A binder for this site has to cover greasy side chains while satisfying the charged ones around them. The target, a DUF2442 domain-containing protein from Chromatiaceae, offers strands that mix hydrophobic and polar residues, with acidic groups on one side and an arginine-bearing helix on the other. Every structure and binding effect described here is a computational prediction, not a measurement.

Target sequence: MRIAEIIHLENHVLLVASEDGAMGLFDIKPYLTGEVFAALQDDDEFTAVHNGGSFIEWACSADLSADTIEAHLIPAPPEIVQQFARRRHHAARSTG

Starting antibody Fv: VH: EVQLQQSGAELVKAGASVKLSCPASGLTFTYYYAHWVKQRPEQGLEWIGRINPSDGNTKFDPKFQGKATITADTSSNTAYLQLSSLTSEDTAVYYCARSFYSFGFYWGQGTTLTVSS VL: DIQMTQSSSSFSVSLGDRVTITCKATEDISIYLAWYQQKPGSAPRLLISGASNLQTGVPSRFSGSGSGKDYTLSITSLQTEDVATYYCQQKLRSPYTFGGGTKLEIK

This is the structural model for those sequences.
């Protein structure tokens, strides 16, 4: 999977959009007990996430591969998909 | 549909405490943060704090530390706001709200608190 | 803490006007901004989430835009039911602070 967009949500959840248009939720809470990821319990650390295309990384140097993310994605609720699909179309037209 | 039915208006003496309730329906209670917001007459909105009902974790605006306590009861799908050592500055409408991720708040109808001397 | 400023506390407006309400954050809040409408005696109503995402049931004359620190709510062709106070709120991280509000009044 190649990641088009990462949006951090509440409660340590990421909204992940793939380049082929699929959207899913990725919950990072299972990783927070690990030493590398423990800092992400702080909201400021969690929100400092960057898309690397084939991976994501946080400012604290924690990272996850797109393959790991893909393996644990769950379908995003329809209202989330609808809302962020509209945002992506609207933003593109506003800047073009 | 999410519905938040806040408890009724309160008239309470200065120095006392009060506990406001916000039972909710139409949502999975533990998925949604429960928030409390204060609005004094003719004034803006002040975020007090929130609770994650799944683990009881709370966060507060520093100016409400020591004034406000937020709890949740998952068996009754209810969030609570307790205010201590009431003064006239606590006279306000108190809203509960639920958030679903980053979509903003879905609000209860508000509870009017009047603090008498 | 992130502070939110709405520079205008009120506007005098006429029906049919295009109205633009601004909101400024003290730091980059990306898309983590919501707009609410509040009428006297009522709870706030969510209009826009994620800076630009119009909520179901909100008329299409409402729109949101902006990024970084600067955000706007626009109302085209103002209606009588749009007379209210409008608040922005940042949802990037706690405390989830509100702007001071902008009240629309009919001339």
């Amino acid at each position: 999977m190649r990641i088009a967009e990462i949006i951090h949500l509440e409660n340590h959840v990421l909204l992940v959009a793939s380049e082929d248009g699929a959207m899913g939720l990725f919950d990072i809470k299972p990783y927070l007990t690990g030493e590398v990821f423990a800092a992400l319990q702080d909201d400021d650390e969690f929100t400092a996430v960057h898309n690397g295309g084939s991976f994501i990384e946080w400012a604290c140097s924690a990272d996850l591969s797109a393959d790991t993310i893909e393996a644990h994605l769950i379908p995003a609720p329809p209202e989330i998909v609808q809302q962020f699909a509209r945002r992506r179309h609207h933003a593109a037209r506003s800047t073009g | 549909e999410v519905q938040l039915q806040q408890s009724g208006a309160e008239l309470v003496k200065a120095g006392a405490s009060v506990k406001l309730s916000c039972p909710a329906s139409g949502l999975t209670f533990t998925y949604y943060y429960a928030h409390w917001v204060k609005q004094r007459p003719e004034q803006g909105l002040e975020w007090i704090g929130r609770i994650n009902p799944s683990d009881g974790n709370t966060k507060f605006d520093p100016k409400f530390q020591g004034k406000a306590t937020i709890t949740a009861d998952t068996s009754s799908n209810t969030a609570y706001l307790q205010l201590s050592s009431l003064t006239s500055e606590d006279t306000a409408v108190y809203y509960c709200a639920r958030s679903f991720y980053s979509f903003g708040f879905y609000w209860g109808q508000g509870t009017t608190l009047t603090v008498s001397s | 803490d992130i502070q939110m400023t709405q520079s205008s506390s009120s506007f005098s407006v006429s029906l049919g006007d295009r109205v633009t309400i601004t909101c400024k954050a003290t730091e980059d809040i990306s898309i983590y901004l919501a707009w609410y409408q509040q009428k006297p005696g009522s709870a706030p109503r969510l209009l826009i989430s994620g800076a630009s995402n119009l909520q179901t049931g909100v008329p299409s004359r409402f729109s949101g835009s902006g990024s970084g620190k600067d955000y706007t709510l626009s109302i085209t062709s103002l209606q009588t039911e749009d007379v209210a106070t409008y608040y922005c709120q940042q949802k990037l991280r706690s405390p989830y602070t509100f702007g001071g509000g902008t009240k629309l009044e009919i001339k």

Binder residues carry H: for the heavy chain or L: for the light, and target residues have no prefix. Numbering is sequential along each chain. Each variant is built on, and compared with, the best design so far.

## H:102 and L:31

The edits are S to P at position H:102 and I to V at position L:31. The serine, in CDR-H3, grazes H8, L9 and E10, while the CDR-L1 isoleucine rests against I7 and R87. The variant gives a predicted loss of affinity. Proline reaches I7 and L9, but the shorter valine leaves I7 and only skims R87. Lost hydrophobic contact or a stiffened loop could be responsible.

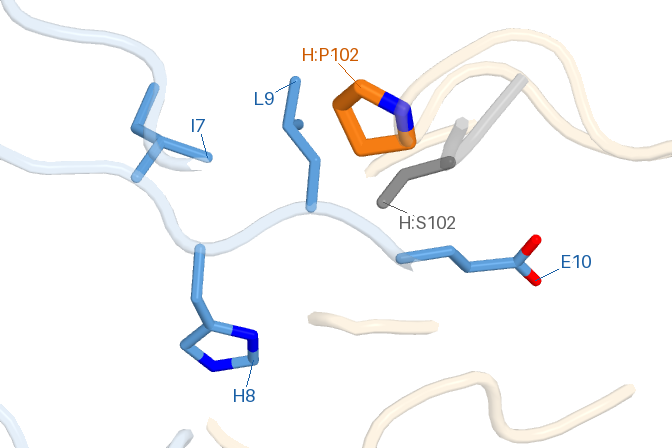
S to P at position H:102 near I7, H8, L9 and E10, with the old side chain gray, the new one orange and target residues blue. The close-ups each come from a single predicted structure, whose polar contacts are dashed; the text counts only contacts that most of the models share.

## H:52 and L:54

Next come N to H at position H:52 and L to T at position L:54. The CDR-H2 asparagine hydrogen-bonds to N11, and the CDR-L2 leucine's backbone bonds to R86. The predicted effect on affinity is detrimental. No reliable pose emerges, so we can only guess that histidine's ring fits poorly where the small amide meets N11.

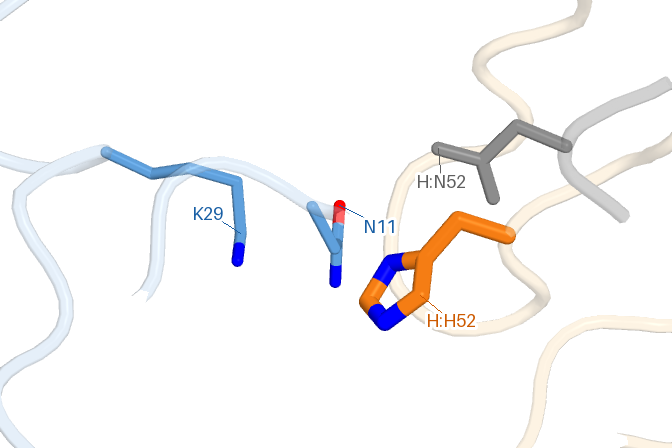
N to H at position H:52, with N11 and K29.

## H:103 and L:31

This variant pairs F to Y at position H:103, where a CDR-H3 ring lies against I80, with I to V at position L:31, the neighbor of I7 and R87. Together, the edits are predicted to disfavor binding strongly. The pose is uncertain. Burying a hydroxyl in hydrophobic surroundings may be costly, though the valine is also a suspect.

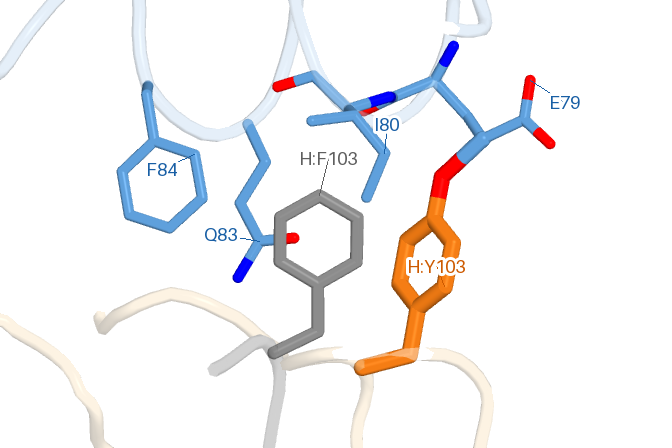
F to Y at position H:103, with E79, I80, Q83 and F84.

## L:52 and L:53

In CDR-L2, we have S to D at position L:52 and N to V at position L:53. The serine brushes R87 and H90, and the asparagine leans on R87. This binder is predicted to engage the target more tightly, and both edits are carried forward.

Aspartate forms a salt bridge with R87, valine nestles against Q83 and R87, and H:F103 picks up L15. The pair plausibly suits arginine's two-part chemistry: a charged tip on a hydrocarbon stalk.

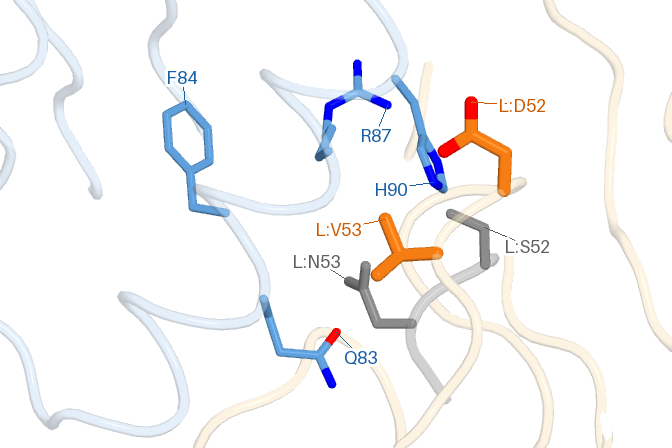
S to D at position L:52 and N to V at position L:53, with Q83, F84, R87 and H90.

## H:55 and H:102

Here the edits are D to N at position H:55, which has no lasting target contact, and S to R at position H:102, now lightly touching Q83. The result is a large predicted loss of affinity. Without a trustworthy pose, the cause stays open, though both edits make the binder more positive and arginine adds considerable bulk.

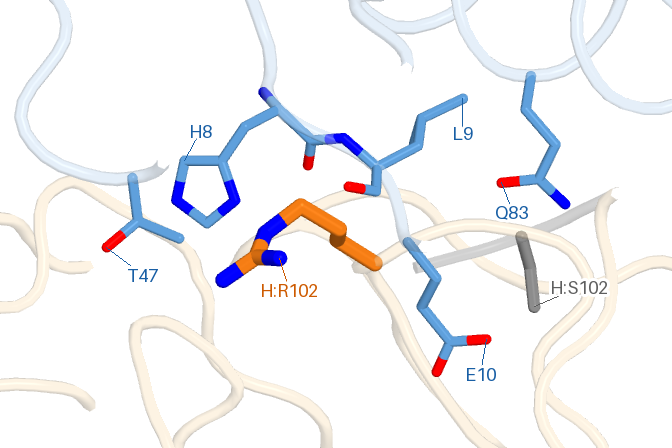
S to R at position H:102, laid onto the earlier design's pose, with H8, L9, E10, T47 and Q83.

## H:102 and L:91

S to R at position H:102, beside Q83, now comes with K to N at position L:91, a CDR-L3 lysine salt-bridged to E10. The expected effect on affinity is detrimental.

Arginine lies along H8, L9 and E10 and bonds to the L9 backbone. However, asparagine finds no stable partner, and H:H35 loses its hydrogen bond to E10. Taking partners away from that carboxylate probably costs more than the new contacts repay.

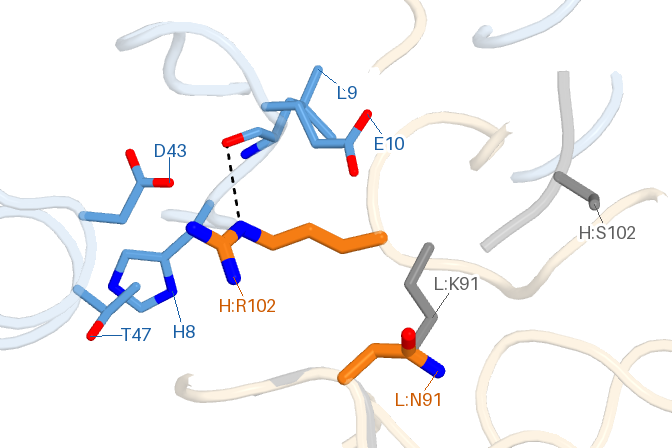
S to R at position H:102 and K to N at position L:91, with the old binder laid onto the new pose, near H8, L9, E10, D43 and T47.

## L:32 and L:53

The edits are Y to F at position L:32 and V to Y at position L:53. The CDR-L1 tyrosine covers I7 and H8 and hydrogen-bonds to both the backbone and side chain of H8. The valine sits against Q83 and R87. As a pair, the edits are predicted to disfavor binding strongly.

Phenylalanine keeps the packing but has no hydroxyl for hydrogen bonding. The new tyrosine contacts Q83, R86 and R87, yet the binder moves, breaking the bonds from H:Y33 and H:H35 to E10 and from H:K59 to D42. Either the missing hydroxyl or the added bulk could drive this.

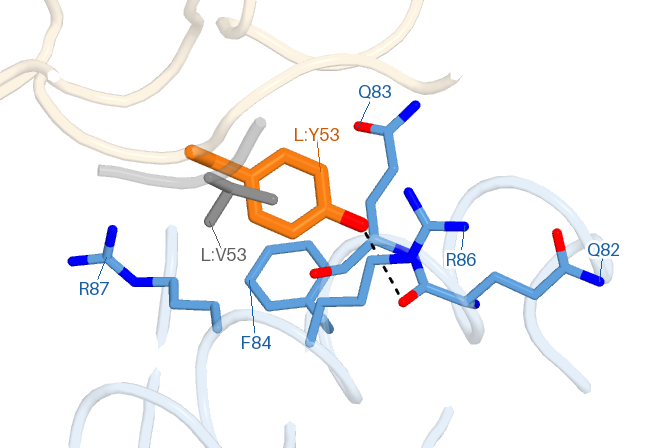
V to Y at position L:53, with Q82, Q83, F84, R86 and R87.

## H:31 and L:32

Y to V at position H:31, which has a backbone hydrogen bond to N11, joins Y to F at position L:32, the partner of I7 and H8. This binder is predicted to hold the target much less tightly.

Valine disengages, phenylalanine again lacks the bonds to H8, and the repositioned binder loses the same hydrogen bonds to E10. Seeing this with different companion edits suggests that the L:Y32 hydroxyl helps align the interface.

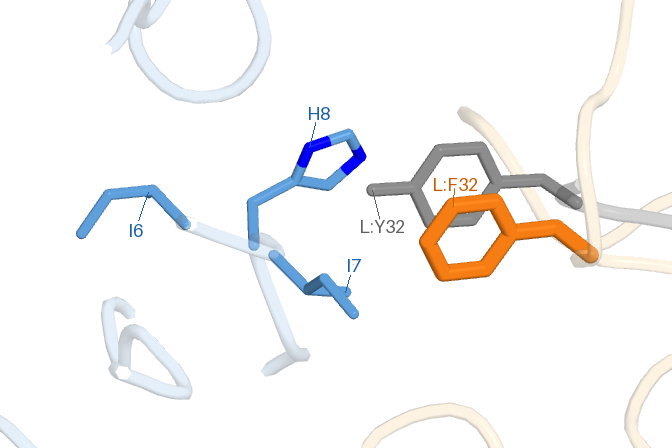
Y to F at position L:32, with I6, I7 and H8.

## L:31 and L:32

This variant makes I to Q at position L:31 and Y to L at position L:32, replacing neighbors that together cover I7, H8 and R87. Predicted affinity drops sharply. No dependable pose is found, but the chemistry suggests a mismatch: glutamine puts a polar group by I7, and leucine cannot hydrogen-bond to H8 as tyrosine does.

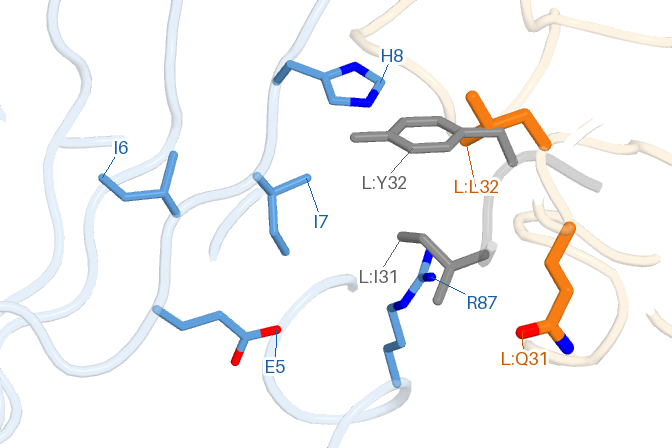
I to Q at position L:31 and Y to L at position L:32, with E5, I6, I7, H8 and R87.

## H:54 and L:93

The edits are S to T at position H:54, at the fringe of N11, and R to V at position L:93, which lies against D44. The computed effect on affinity is detrimental. Threonine still only grazes N11, valine skims D44 and T47, and H:F103 trades I7, L9 and L15 for I80 and Q83. Removing a long, positive side chain from an acidic patch is the likelier cause.

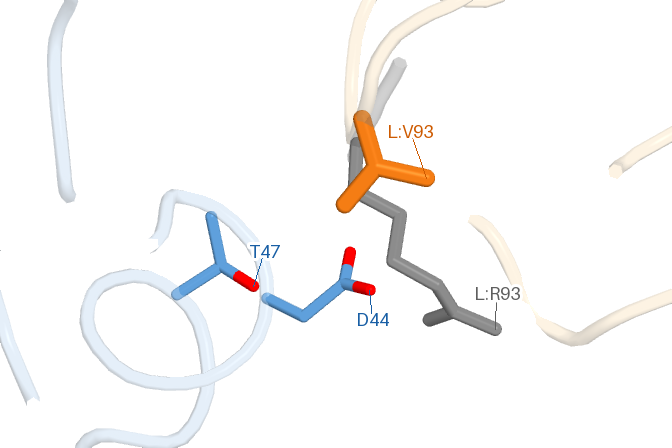
R to V at position L:93, with D44 and T47.

## H:102 and L:96

S to V at position H:102, which brushes Q83, comes with Y to R at position L:96, which makes no consistent target contact. Together they appear binding-neutral in the prediction, and neither is kept.

Valine meets I7 and L9, arginine salt-bridges to E10, and H:F103 leaves L15. The contacts don't explain the tie. Perhaps E10, already paired with L:K91, has little to gain from another positive charge.

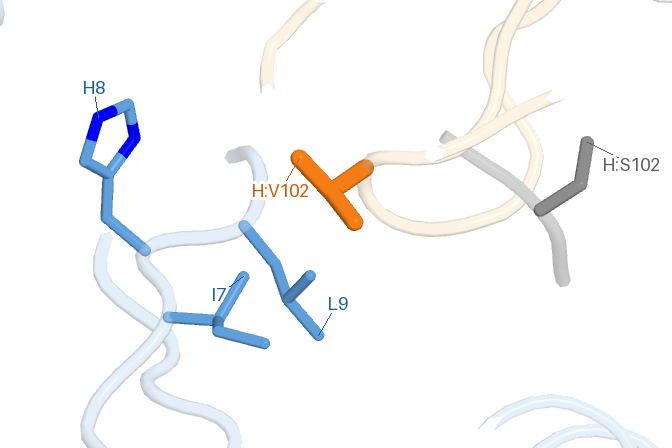
S to V at position H:102, with the old binder laid onto the new pose, near I7, H8 and L9.

## H:103 and L:49

Next are F to D at position H:103 and S to L at position L:49. The phenylalanine now sits among I7, L9 and L15, while the framework serine just reaches Q83. This binder is expected to engage the target far less tightly. Its pose is unresolved, but a carboxylate would pay heavily to shed water in such a greasy spot. The larger leucine might also crowd Q83.

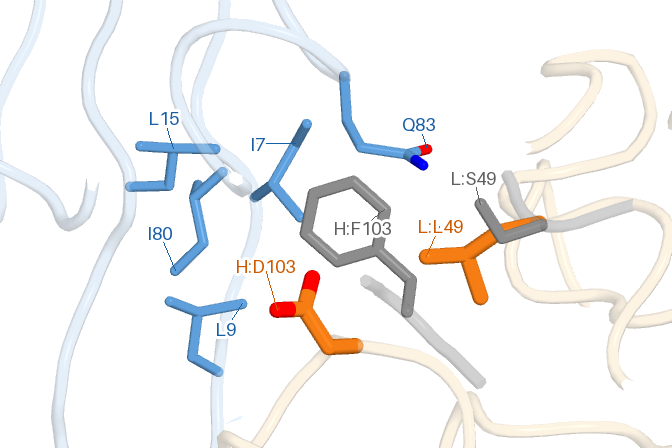
F to D at position H:103 and S to L at position L:49, laid onto the earlier design's pose, with I7, L9, L15, I80 and Q83.

## L:32 and L:92

The edits are Y to R at position L:32, which covers I7 and bonds to H8, and L to V at position L:92, which has a backbone hydrogen bond to H8. The outcome is a large predicted loss of affinity.

Arginine keeps the bonds to H8 but leaves I7, and valine loses contact. The binder settles differently, without the H:Y33 and H:H35 bonds to E10. L:32 may need both ring and hydroxyl, although the valine could share the blame.

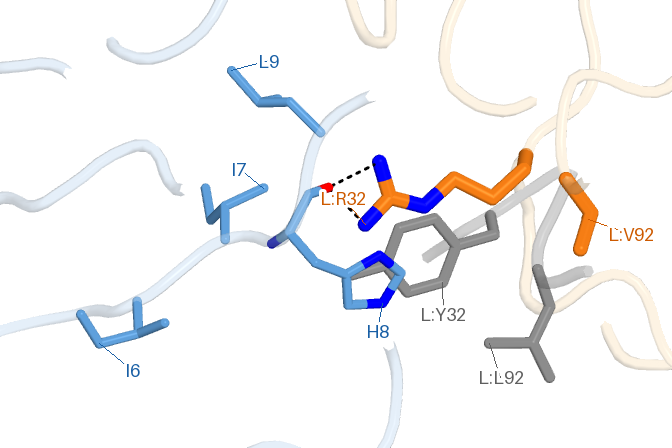
Y to R at position L:32 and L to V at position L:92, with I6, I7, H8 and L9.

## H:52 and L:92

N to R at position H:52 replaces a hydrogen-bond partner of N11, and L to S at position L:92 alters a residue bonded to H8. The modelled effect on affinity is detrimental.

Arginine leaves N11 to touch H12, bond to the Q41 backbone and salt-bridge with D43. Serine only brushes H8 and T47. The binder moves and again loses hydrogen bonds to E10, so the new salt bridge seems a poor trade for the original fit.

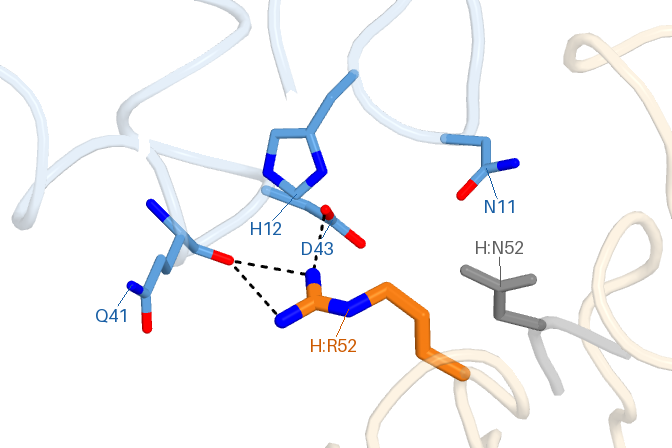
N to R at position H:52, with N11, H12, Q41 and D43.

## H:54 and L:29

This variant combines S to E at position H:54, which grazes N11, with I to V at position L:29, which has no persistent target contact. Together, the edits are predicted to favor binding, and both are kept.

Glutamate hydrogen-bonds to N11, valine stays out of contact, and H:F103 leaves L15. Glutamate's longer reach is the natural explanation, though an indirect effect of valine on CDR-L1 remains possible.

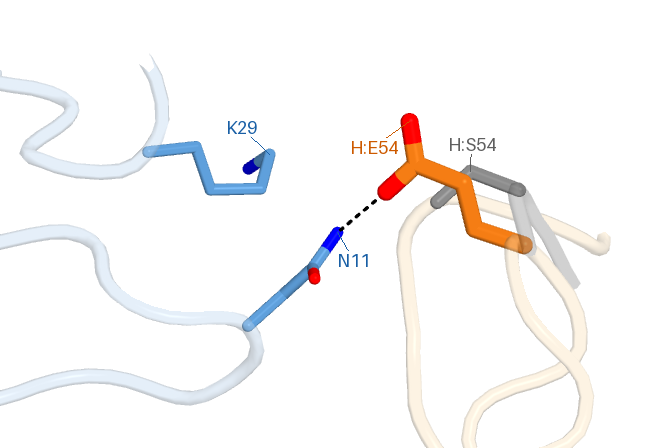
S to E at position H:54, with N11 and K29.

## What the target wants

The best design overall carries H:E54, L:V29, L:D52 and L:V53. It is predicted to bind much better than the start, with moderate confidence in the interface.

Final sequence: VH: EVQLQQSGAELVKAGASVKLSCPASGLTFTYYYAHWVKQRPEQGLEWIGRINPEDGNTKFDPKFQGKATITADTSSNTAYLQLSSLTSEDTAVYYCARSFYSFGFYWGQGTTLTVSS VL: DIQMTQSSSSFSVSLGDRVTITCKATEDVSIYLAWYQQKPGSAPRLLISGADVLQTGVPSRFSGSGSGKDYTLSITSLQTEDVATYYCQQKLRSPYTFGGGTKLEIK

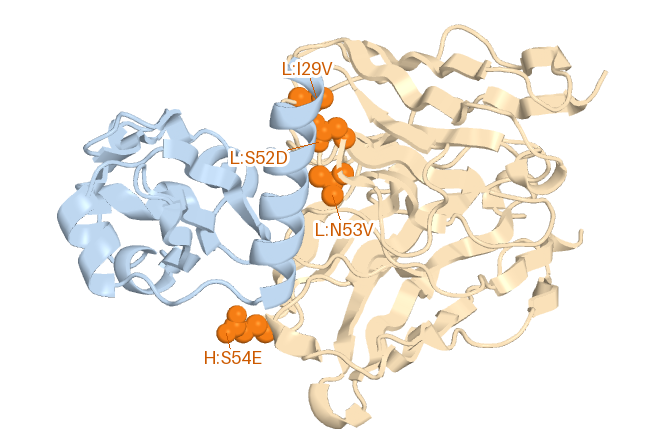
The final complex, with the target pale blue, the binder pale orange and side chains that differ from the start as orange spheres.

The predictions favor a precise fit along I7 to N11: tyrosine at L:32 for I7 and H8, isoleucine at L:31, lysine at L:91 with H:Y33 and H:H35 around E10, and asparagine at H:52 with glutamate at H:54 for N11. Aromatic H:Y101 and H:F103 cover the hydrophobic surface around L9 and I80. Basic H:R50, H:K59 and L:R93 suit the acidic D42 to D44 stretch.

Facing the R87 helix, they favor aspartate at L:52 beside a compact hydrophobic residue at L:53, although in the final model the aspartate shows a backbone hydrogen bond to H90 in place of its salt bridge.

Since edits came in pairs, individual preferences remain inferences. Still, the predictions argue against replacing L:Y32, adding polarity at H:103, enlarging H:52, removing the charges at L:91 and L:93, or gaining new contacts at the expense of the hydrogen bonds to E10.